The binder covered a surface of a UspA domain-containing protein from Apatococcus made up of an exposed β-strand edge, a hydrophobic patch beside it, and a rim of basic side chains.

Target sequence: MSKAVHRTLLVTVDQPEGSVRALDWTLKHIYRPGDTILFLHILPAAQGGSSFLASDPQHDELLNENLRCAIEEHLGQRAEALGARAEVSIAKGEGGDADSIGDIICRKAQEVEAALVVMAAHSKGSSVQHAVGAVTRHCTRHCTSTVLVMQQTA

Starting minibinder, 68 residues: MPRRIIRDFELDGEEYVLELFDDGTGRVRVTPSNDPDGDIVSYVLPLDGVRSDDEAEEKARAILADLR

Predicted starting complex, target first:
């Protein structure tokens, strides 16, 4: 049998509210009992000696807690309500550019042997959604896992 | 980037559109029947080394069947 008994489905999260539809689609169409859903969020690296985020370890710890709670509330509990095992991983970016963020996602997908990488992307709207579209493009070219892209138009 | 052969195929009652690209990837788009928001779902598959459209469809079917 080629189907794995215990798979990891990696769901990338930019803003937790924006991932709900992609999660729901994945739960309905991909998820099997025994799967783990791993939510991955990448914190951008601080730039240029900015003093408001990068210089305060206590602020970083609080930000991570708030982000984890938001991801668990909006996404984790939703998955767990259907019996899925949900895990949250927050990684620090090495740079703020899309290639560095995409590399972290691809490395994590390979590390956990993800059966699928799930990404939500906006196909229209502001032309200044720099990192989200470019990160998706990077992952579709470089991840060794199949990448599911949901283009959200509304 | 040039698009290559597009095929329609069906798997488990759902219709898929397969596209091939020169970079060795394939894209399979799911046609959502009940999504009023117009969300589009695609799978990007590593189809490196395929030599024909028949081989590409066979690999895409295998990946989707194993995944779904």
């Amino acid at each position: 049998m080629s189907k794995a008994v215990h798979r990891t489905l990696l769901v990338t999260v930019d803003q937790p509210e924006g991932s709900v539809r992609a999660l729901d689609w994945t739960l309905k169409h991909i998820y099997r009992p025994g799967d783990t859903i791993l939510f991955l969020h990448i914190l951008p690296a601080a730039q240029g000696g900015s003093s408001f985020l990068a210089s305060d370890p206590q602020h970083d710890e609080l930000l991570n807690e708030n982000l984890r709670c938001a991801i668990e509330e909006h996404l984790g509990q939703r998955a767990e309500a259907l019996g899925a095992r949900a895990e949250v991983s927050i990684a620090k970016g090495e740079g703020g550019d899309a290639d560095s963020i995409g590399d972290i996602i691809c490395r994590k997908a390979q590390e956990v042997e993800a059966a699928l990488v799930v990404m939500a992307a906006h196909s229209k709207g502001s032309s200044v959604q720099h990192a989200v579209g470019a990160v998706t493009r990077h992952c579709t070219r470089h991840c060794t896992s199949t990448v599911l892209v949901m283009q959200q138009t509304a | 980037m040039p698009r290559r052969i597009i095929r329609d195929f069906e798997l488990d009652g759902e219709e898929y559109v397969l596209e091939l690209f020169d970079d060795g990837t394939g894209r399979v788009r799911v046609t959502p029947s009940n999504d009023p928001d117009g969300d589009i779902v695609s799978y990007v598959l590593p189809l490196d080394g395929v030599r024909s459209d028949d081989e590409a469809e066979e690999k895409a079917r295998a990946i989707l069947a194993d995944l779904r």

Every structure and binding outcome described here was predicted by computer rather than measured.

In the starting model, the backbone of binder residues Ile40, Ser42 and Val44 paired with the target's Gln151, Val149 and Val147, laying the binder's fourth strand along that edge. Between them, Val41 and Tyr43 reached into the patch around the target's Trp25 and Leu148. Binder Asp23 and Asp39 formed salt bridges with target Arg141 and Arg21, respectively, while the end of the binder's helix met target Arg7, Ile30, Arg32 and Leu116.

## Round 1

Val41→Thr/Val44→Ile/Leu45→Gly/Asp66→Asn gave a large predicted loss against the starting design. The variant could not be placed reliably on the target, so only the old contacts offered clues. Val41 had rested against the target's Trp25, Leu148 and Met150, where threonine would bring a hydroxyl into greasy surroundings. Glycine at 45 may also have loosened the pairing strand, but no single mutation could be blamed.

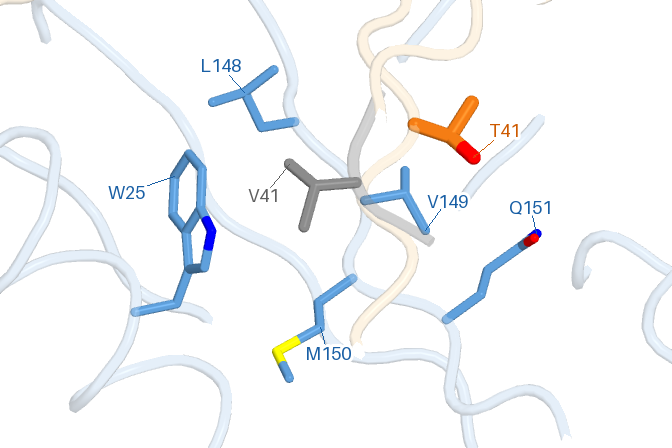
Val41→Thr beside target Trp25, Leu148 and Met150, with the old side chain in gray, the new one in orange and target residues in blue. These views use one predicted model apiece and draw its polar contacts as dashes; only those that persist from model to model count as bonds in the text.

## Round 2

Pro46→Glu/Ile63→Met/Asp66→Pro was expected to make a much weaker binder than the start. No trustworthy complex emerged. Pro46 and Ile63 had only grazed the target, whereas the backbone of Asp66 had hydrogen-bonded to target Arg32. Proline lacks an amide hydrogen and restricts the backbone, so it may have distorted the end of the helix.

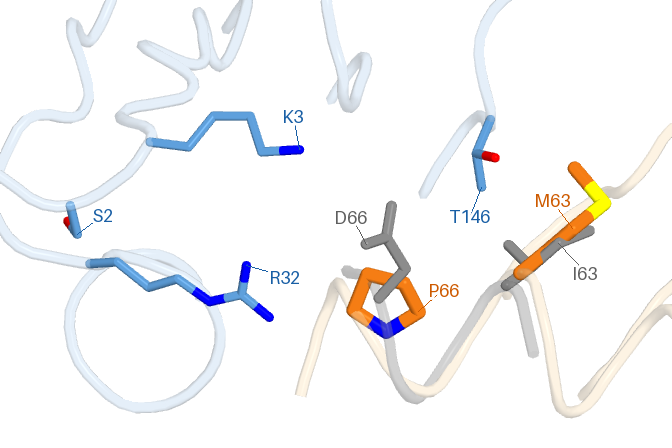
Asp66→Pro and Ile63→Met, with target Arg32 and Thr146.

## Round 3

A large predicted loss followed Asp37→Ala/Gly38→Ala/Asp39→Glu/Tyr43→Val. The loop kept its main interactions: Ala38 still bonded through its backbone to target Thr153, and Glu39 preserved the salt bridge to target Arg21. Tyr43, however, had spanned the target's Trp25, Ile30, Thr146 and Leu148, and the shorter valine reached only Leu148. Binder Leu45 also parted from target Thr146, and binder Arg68 from target His29. Removing the aromatic ring seemed the likeliest cause.

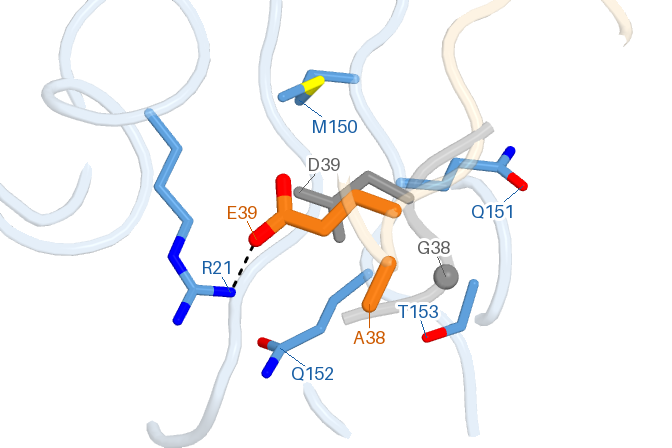
Asp39→Glu and Gly38→Ala, with target Arg21, Met150, Gln152 and Thr153.

## Round 4

With Glu14→Val/Tyr43→Gln/Leu67→Phe/Arg68→Tyr, the design was expected to bind far more weakly. The new rings found partners, Phe67 against target Ala115, Leu116 and Thr146, and Tyr68 against target Trp25, His29 and Ile30. Yet Gln43 touched only target Leu148, and position 67 lost its backbone bonds to target Arg7 and Arg32. Farther away, binder Asp39 lost its salt bridge and Ile40 its backbone pairing. Extra packing at the tail apparently could not make up for these losses.

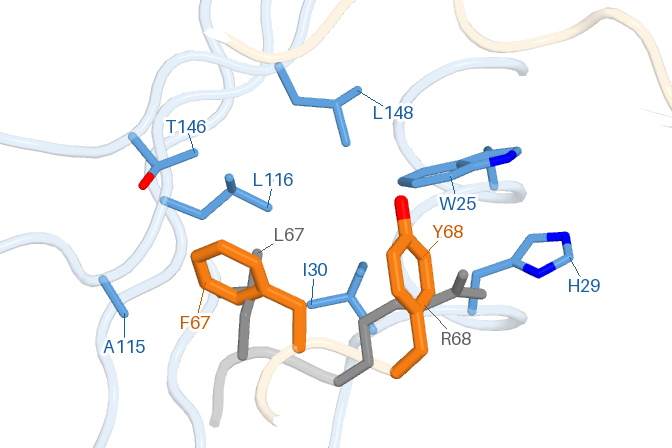
Leu67→Phe and Arg68→Tyr, with target Trp25, His29, Ile30, Ala115 and Leu116.

## Round 5

Ser42→Phe/Asp66→Ser/Leu67→Trp produced a predicted loss. Phe42 maintained the strand pairing and added side-chain contact with target Val149 and Gln151, while Ser66 retained the backbone bond to target Arg32. Trp67 lay against the target's Ile30, Leu116 and Thr146, but the backbone bonds made by Leu67 disappeared, as did the bond from binder Arg68 to target His29. The bulky indole may have pushed the tail away from its polar partners.

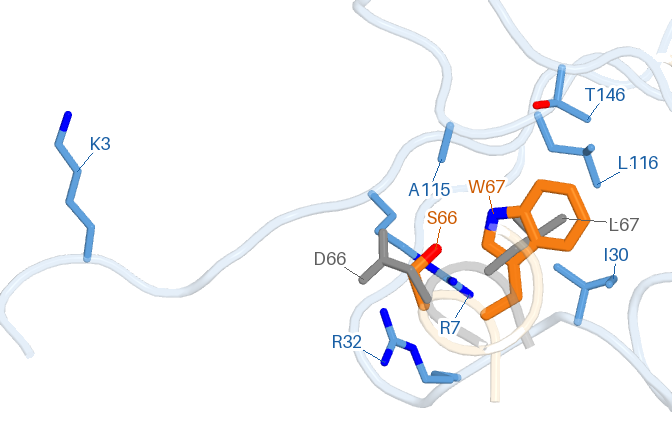
Leu67→Trp and Asp66→Ser, with target Arg7, Ile30, Arg32 and Leu116.

## Round 6

For Val30→Ala/Ile40→Pro/Tyr43→Pro/Pro46→Asp, the predicted loss was large. The binder's position became too uncertain for new contacts to be read. Proline at 43 was a plausible culprit, since it removed the tyrosine ring and put a poor strand former between Ser42 and Val44, which had paired with the target. Ile40 had also paired with the target, but from a loop, where proline is often easier to accommodate.

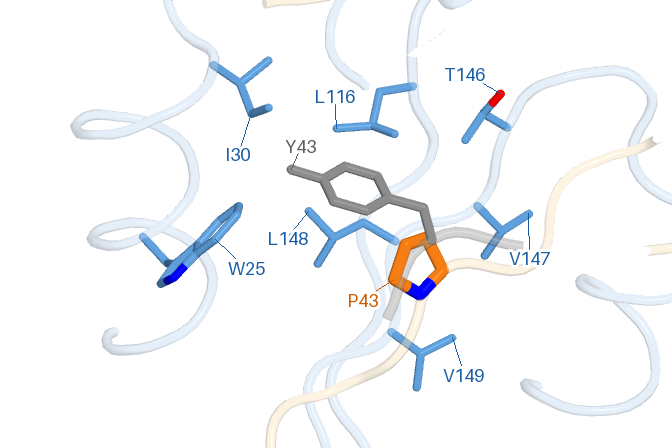
Tyr43→Pro, with the variant laid onto the earlier design's pose beside target Trp25, Ile30, Thr146 and Leu148.

## Round 7

The variant carrying Asp39→Glu/Leu45→Gln/Leu67→Trp was expected to be a much weaker binder. It had no dependable binding geometry. Glutamine put a polar group where Leu45 had leaned on target Thr146, and tryptophan may have crowded the site near target Ile30 and Leu116. Glu39 and Trp67 had each appeared in an earlier predicted loss, though never alone.

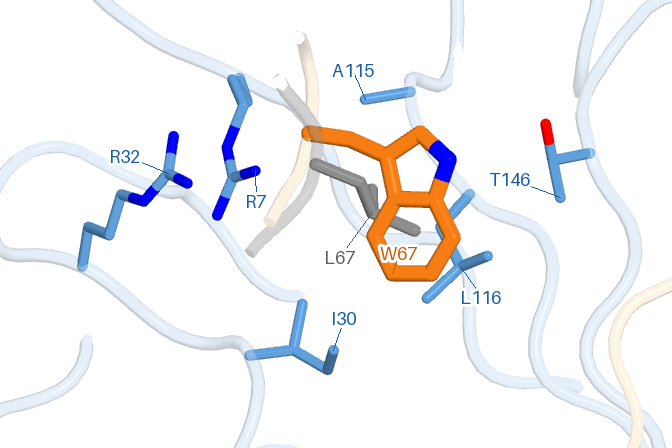
Leu67→Trp, with target Arg7, Ile30, Arg32 and Leu116.

## Round 8

Ile40→Leu/Val41→Ala/Ile63→Ala led to a predicted loss, leaving the start as the running best. Leu40 kept the backbone bond to target Gln151, and Ala63 gave up only a marginal contact. Ala41 still touched target Trp25 and Met150 but no longer reached Leu148, suggesting that a methyl group underfilled the patch. Binder Arg27 gained contacts with target Thr140 and Arg141, which evidently did not compensate.

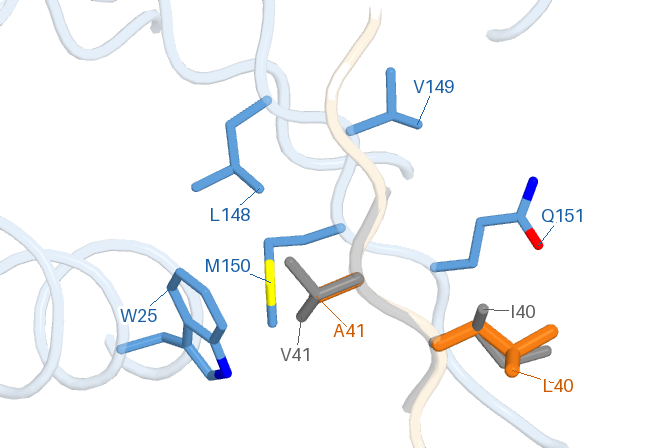
Val41→Ala and Ile40→Leu, with target Trp25, Leu148, Met150 and Gln151.

## Round 9

Ile5→Pro/Ser33→Ile/Ile40→Pro/Leu45→Ala brought a predicted gain, and all four mutations were carried forward as the running best. Pro40 held the backbone bond to target Gln151 and may have stiffened the loop in a suitable shape. Ala45 still reached target Thr146, while Pro5 and Ile33 made no lasting contact.

Elsewhere, binder Met1 and Arg27 settled against target Arg141, with Arg27 also bonding to its backbone. Binder Tyr43 drew away from target Trp25 and Ile30, and Leu67 from that same Ile30, so those contacts appeared dispensable. Which mutation supplied the gain remained unresolved.

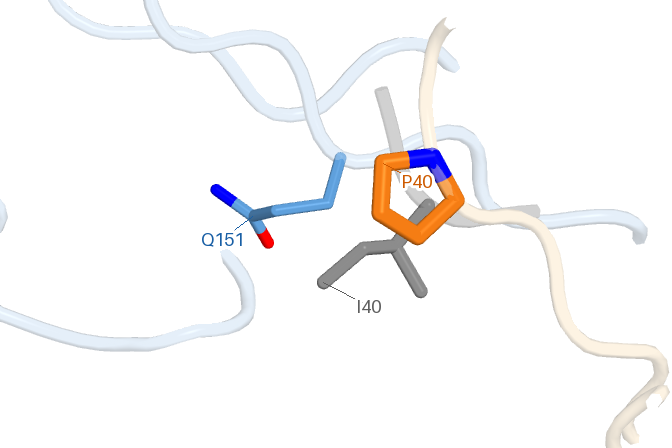
Ile40→Pro beside target Gln151.

## Round 10

Asp39→Pro/Ala45→Ile/Pro46→Met/Ile63→Arg left predicted binding about level with the new running best and was not kept. Pro39 stayed against target Met150 but gave up the salt bridge to target Arg21. Ile45 and Met46 preserved contact with target Thr146 and Thr144, respectively, and Arg63 added a hydrogen bond to Thr146. Either the salt bridge contributed little or the new interactions offset its loss.

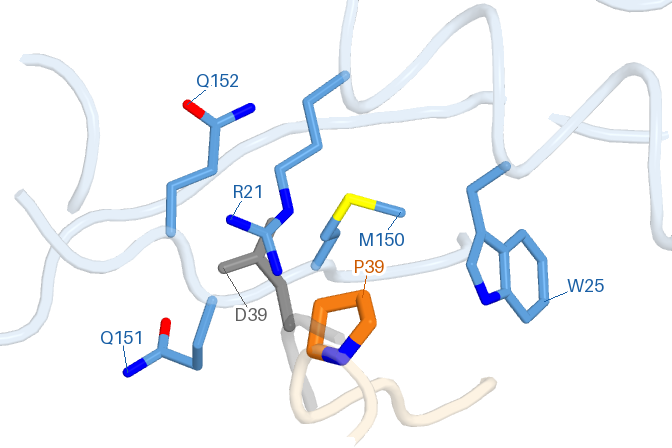
Asp39→Pro, with target Arg21, Met150 and Gln152.

## Round 11

Pro40→Leu/Ser42→Ile/Leu67→Val/Arg68→Trp resulted in a large predicted loss. The modelled complex was unreliable, leaving the cause open. Pro40 and Ser42 had paired with the target's strand, and Leu67 had bonded through its backbone to target Arg7 while touching Leu116. Valine is shorter and less suited to a helix than leucine, so it may have unsettled that site just as the loop lost the rigidity of proline.

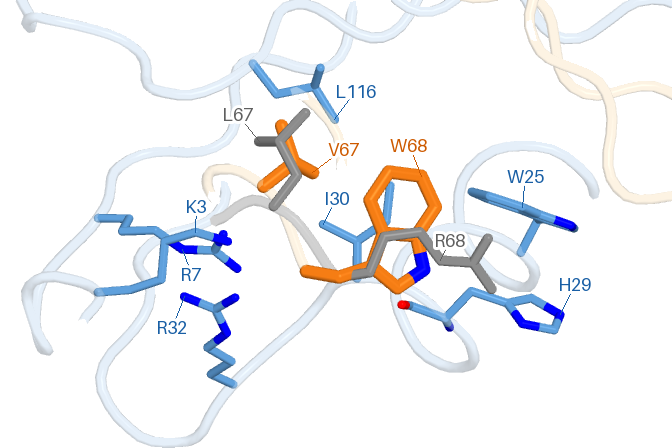
Leu67→Val and Arg68→Trp, with target Arg7, His29, Ile30, Arg32 and Leu116.

## Round 12

A far weaker binder was expected from Arg27→Val/Asp37→Tyr/Val41→Arg/Asp66→Glu. No convincing placement was found, but the old contacts suggested two problems. Arg27 had donated hydrogen bonds to the backbone of target Thr140, Arg141 and Cys143, which a valine side chain cannot do. Arginine at 41, meanwhile, would bring a long, charged group into the hydrophobic site formed by target Trp25, Leu148 and Met150.

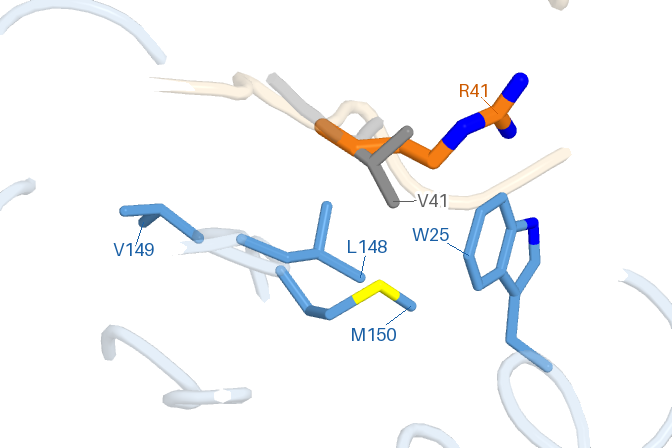
Val41→Arg, with target Trp25, Leu148 and Met150.

## Round 13

Asp22→Val/Val30→Ile/Asp35→Ser was expected to give a stronger binder, and all three mutations joined the running best. None of these positions touched the target consistently before or after, and binder Leu67 even lost contact with target Thr146, so the contacts did not explain the gain. Better internal packing or reduced negative charge might have played a part.

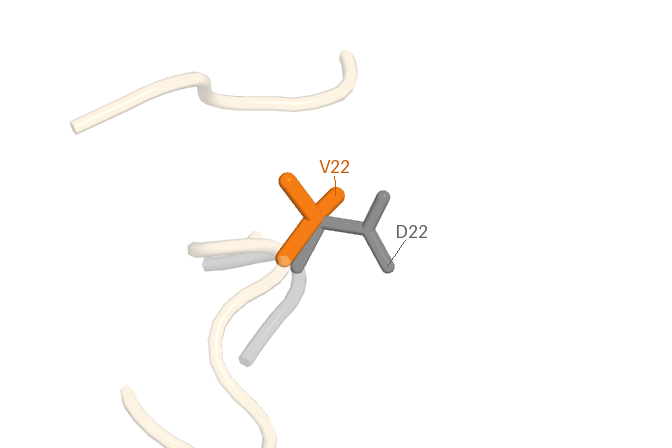
Asp22→Val, with no target residue near enough to be drawn.

## Round 14

Against this running best, Ala45→Gly/Asp66→Asn/Leu67→Phe showed a predicted loss. Phe67 spread across target Ile30, Ala115, Leu116 and Thr146 but lacked leucine's backbone bond to target Arg7. Asn66 kept its own bond to that arginine and lost the one to target Arg32, while Gly45 only brushed Thr146. As in rounds 4 and 5, a ring at 67 seemed to trade backbone bonding for packing, although a more flexible strand could also have contributed.

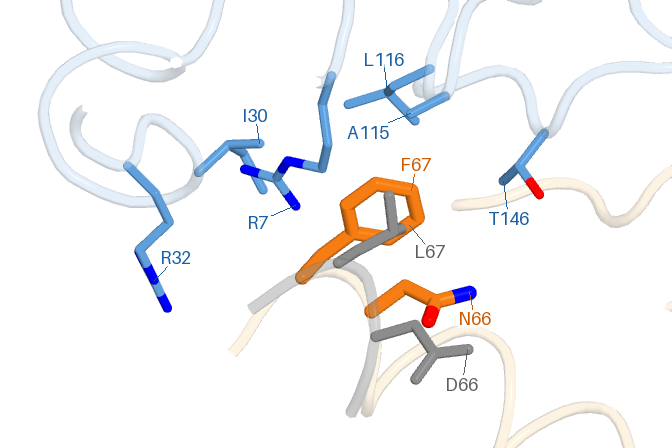
Leu67→Phe and Asp66→Asn, with target Arg7, Ile30, Arg32, Leu116 and Thr146.

## Round 15

The predicted loss from Arg27→Leu/Ser42→Asp/Tyr43→Asn/Leu67→Gln was large. The variant could not be positioned with any certainty, perhaps because its chemistry was mismatched at several sites. Leucine could not replace the hydrogen bonds from Arg27 to the target backbone. Conversely, polar amides replaced the side chains that had covered target Thr146, Leu148 and Leu116, and aspartate at 42 put a weak strand former in the pairing segment.

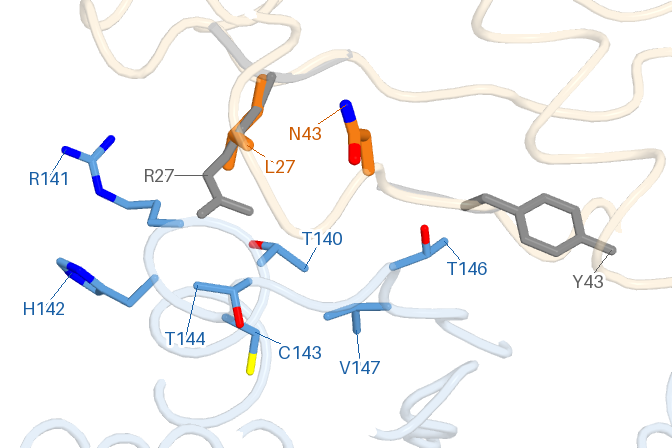
Arg27→Leu and Tyr43→Asn, with the variant laid onto the earlier design's pose beside target Thr140, Arg141, Cys143 and Thr146.

## Round 16

Asp39→Leu/Pro46→Gly/Ala65→Glu made no appreciable difference to predicted binding, so the running best stood. Leu39 exchanged the salt bridge for packing across target Arg21, Trp25, Met150 and Gln152, and binder Pro36 also engaged that tryptophan. In return, Gly46 lost touch with target Thr144, and binder Arg27 with target His142. Together with round 10, this suggested that position 39 did not strictly need a charge.

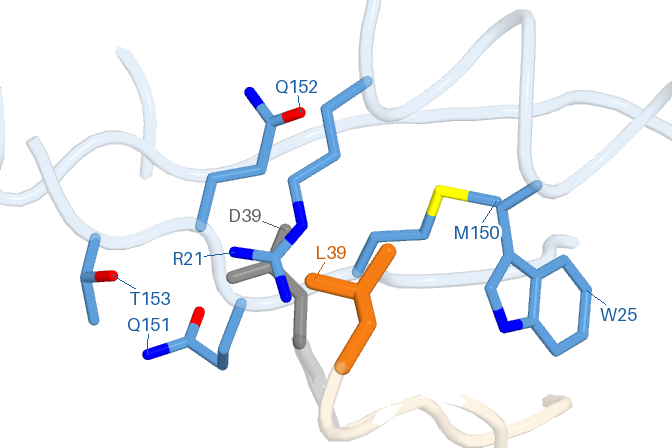
Asp39→Leu, with target Arg21, Trp25, Met150 and Gln152.

## What the predictions favored

The overall best design came from round 13 and was expected to be a much stronger binder than the start. It carried Ile5→Pro/Asp22→Val/Val30→Ile/Ser33→Ile/Asp35→Ser/Ile40→Pro/Leu45→Ala.

Final sequence: MPRRPIRDFELDGEEYVLELFVDGTGRVRITPINSPDGDPVSYVAPLDGVRSDDEAEEKARAILADLR

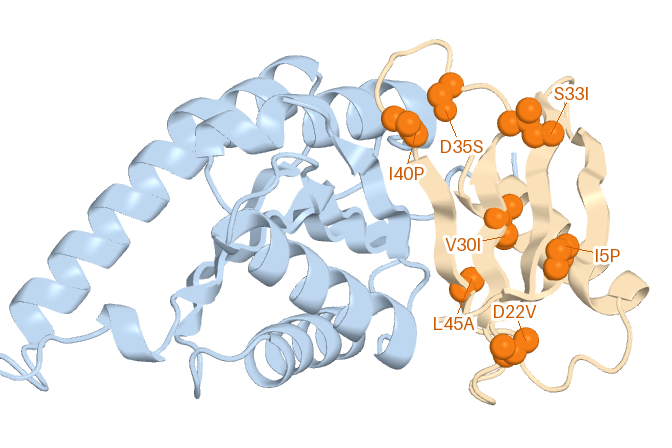
The whole final complex, with the target in pale blue, the binder in pale orange and side chains that differ from the start as orange spheres.

Because mutations always came in groups, the preferences at single positions remained inferences. The predictions favored an intact backbone pairing from binder positions 40, 42 and 44 to target Gln151, Val149 and Val147, with proline accepted at loop position 40. Beside it, they favored a compact hydrophobic valine at 41 against target Trp25, Leu148 and Met150, and an aromatic tyrosine at 43 over target Thr146 and Leu148.

On one flank, the favored design used Arg27 to bond to the target backbone around Arg141, and Asp23 to pair with that residue's charge. On the other, it kept leucine at 67 against target Leu116, with the tail's backbone bonded to target Arg7 and Arg32. Binder Asp37 added a salt bridge to target Lys28. Positions 39 and 46 appeared more permissive, and 45 accepted nonpolar side chains from alanine to isoleucine.

The predictions argued against shrinking Val41 or making it polar or charged, replacing Tyr43 with a smaller residue or proline, putting glycine or glutamine at 45, and making Arg27 hydrophobic. They also disfavored aromatic rings at 67, where broader packing repeatedly came with the loss of backbone hydrogen bonds.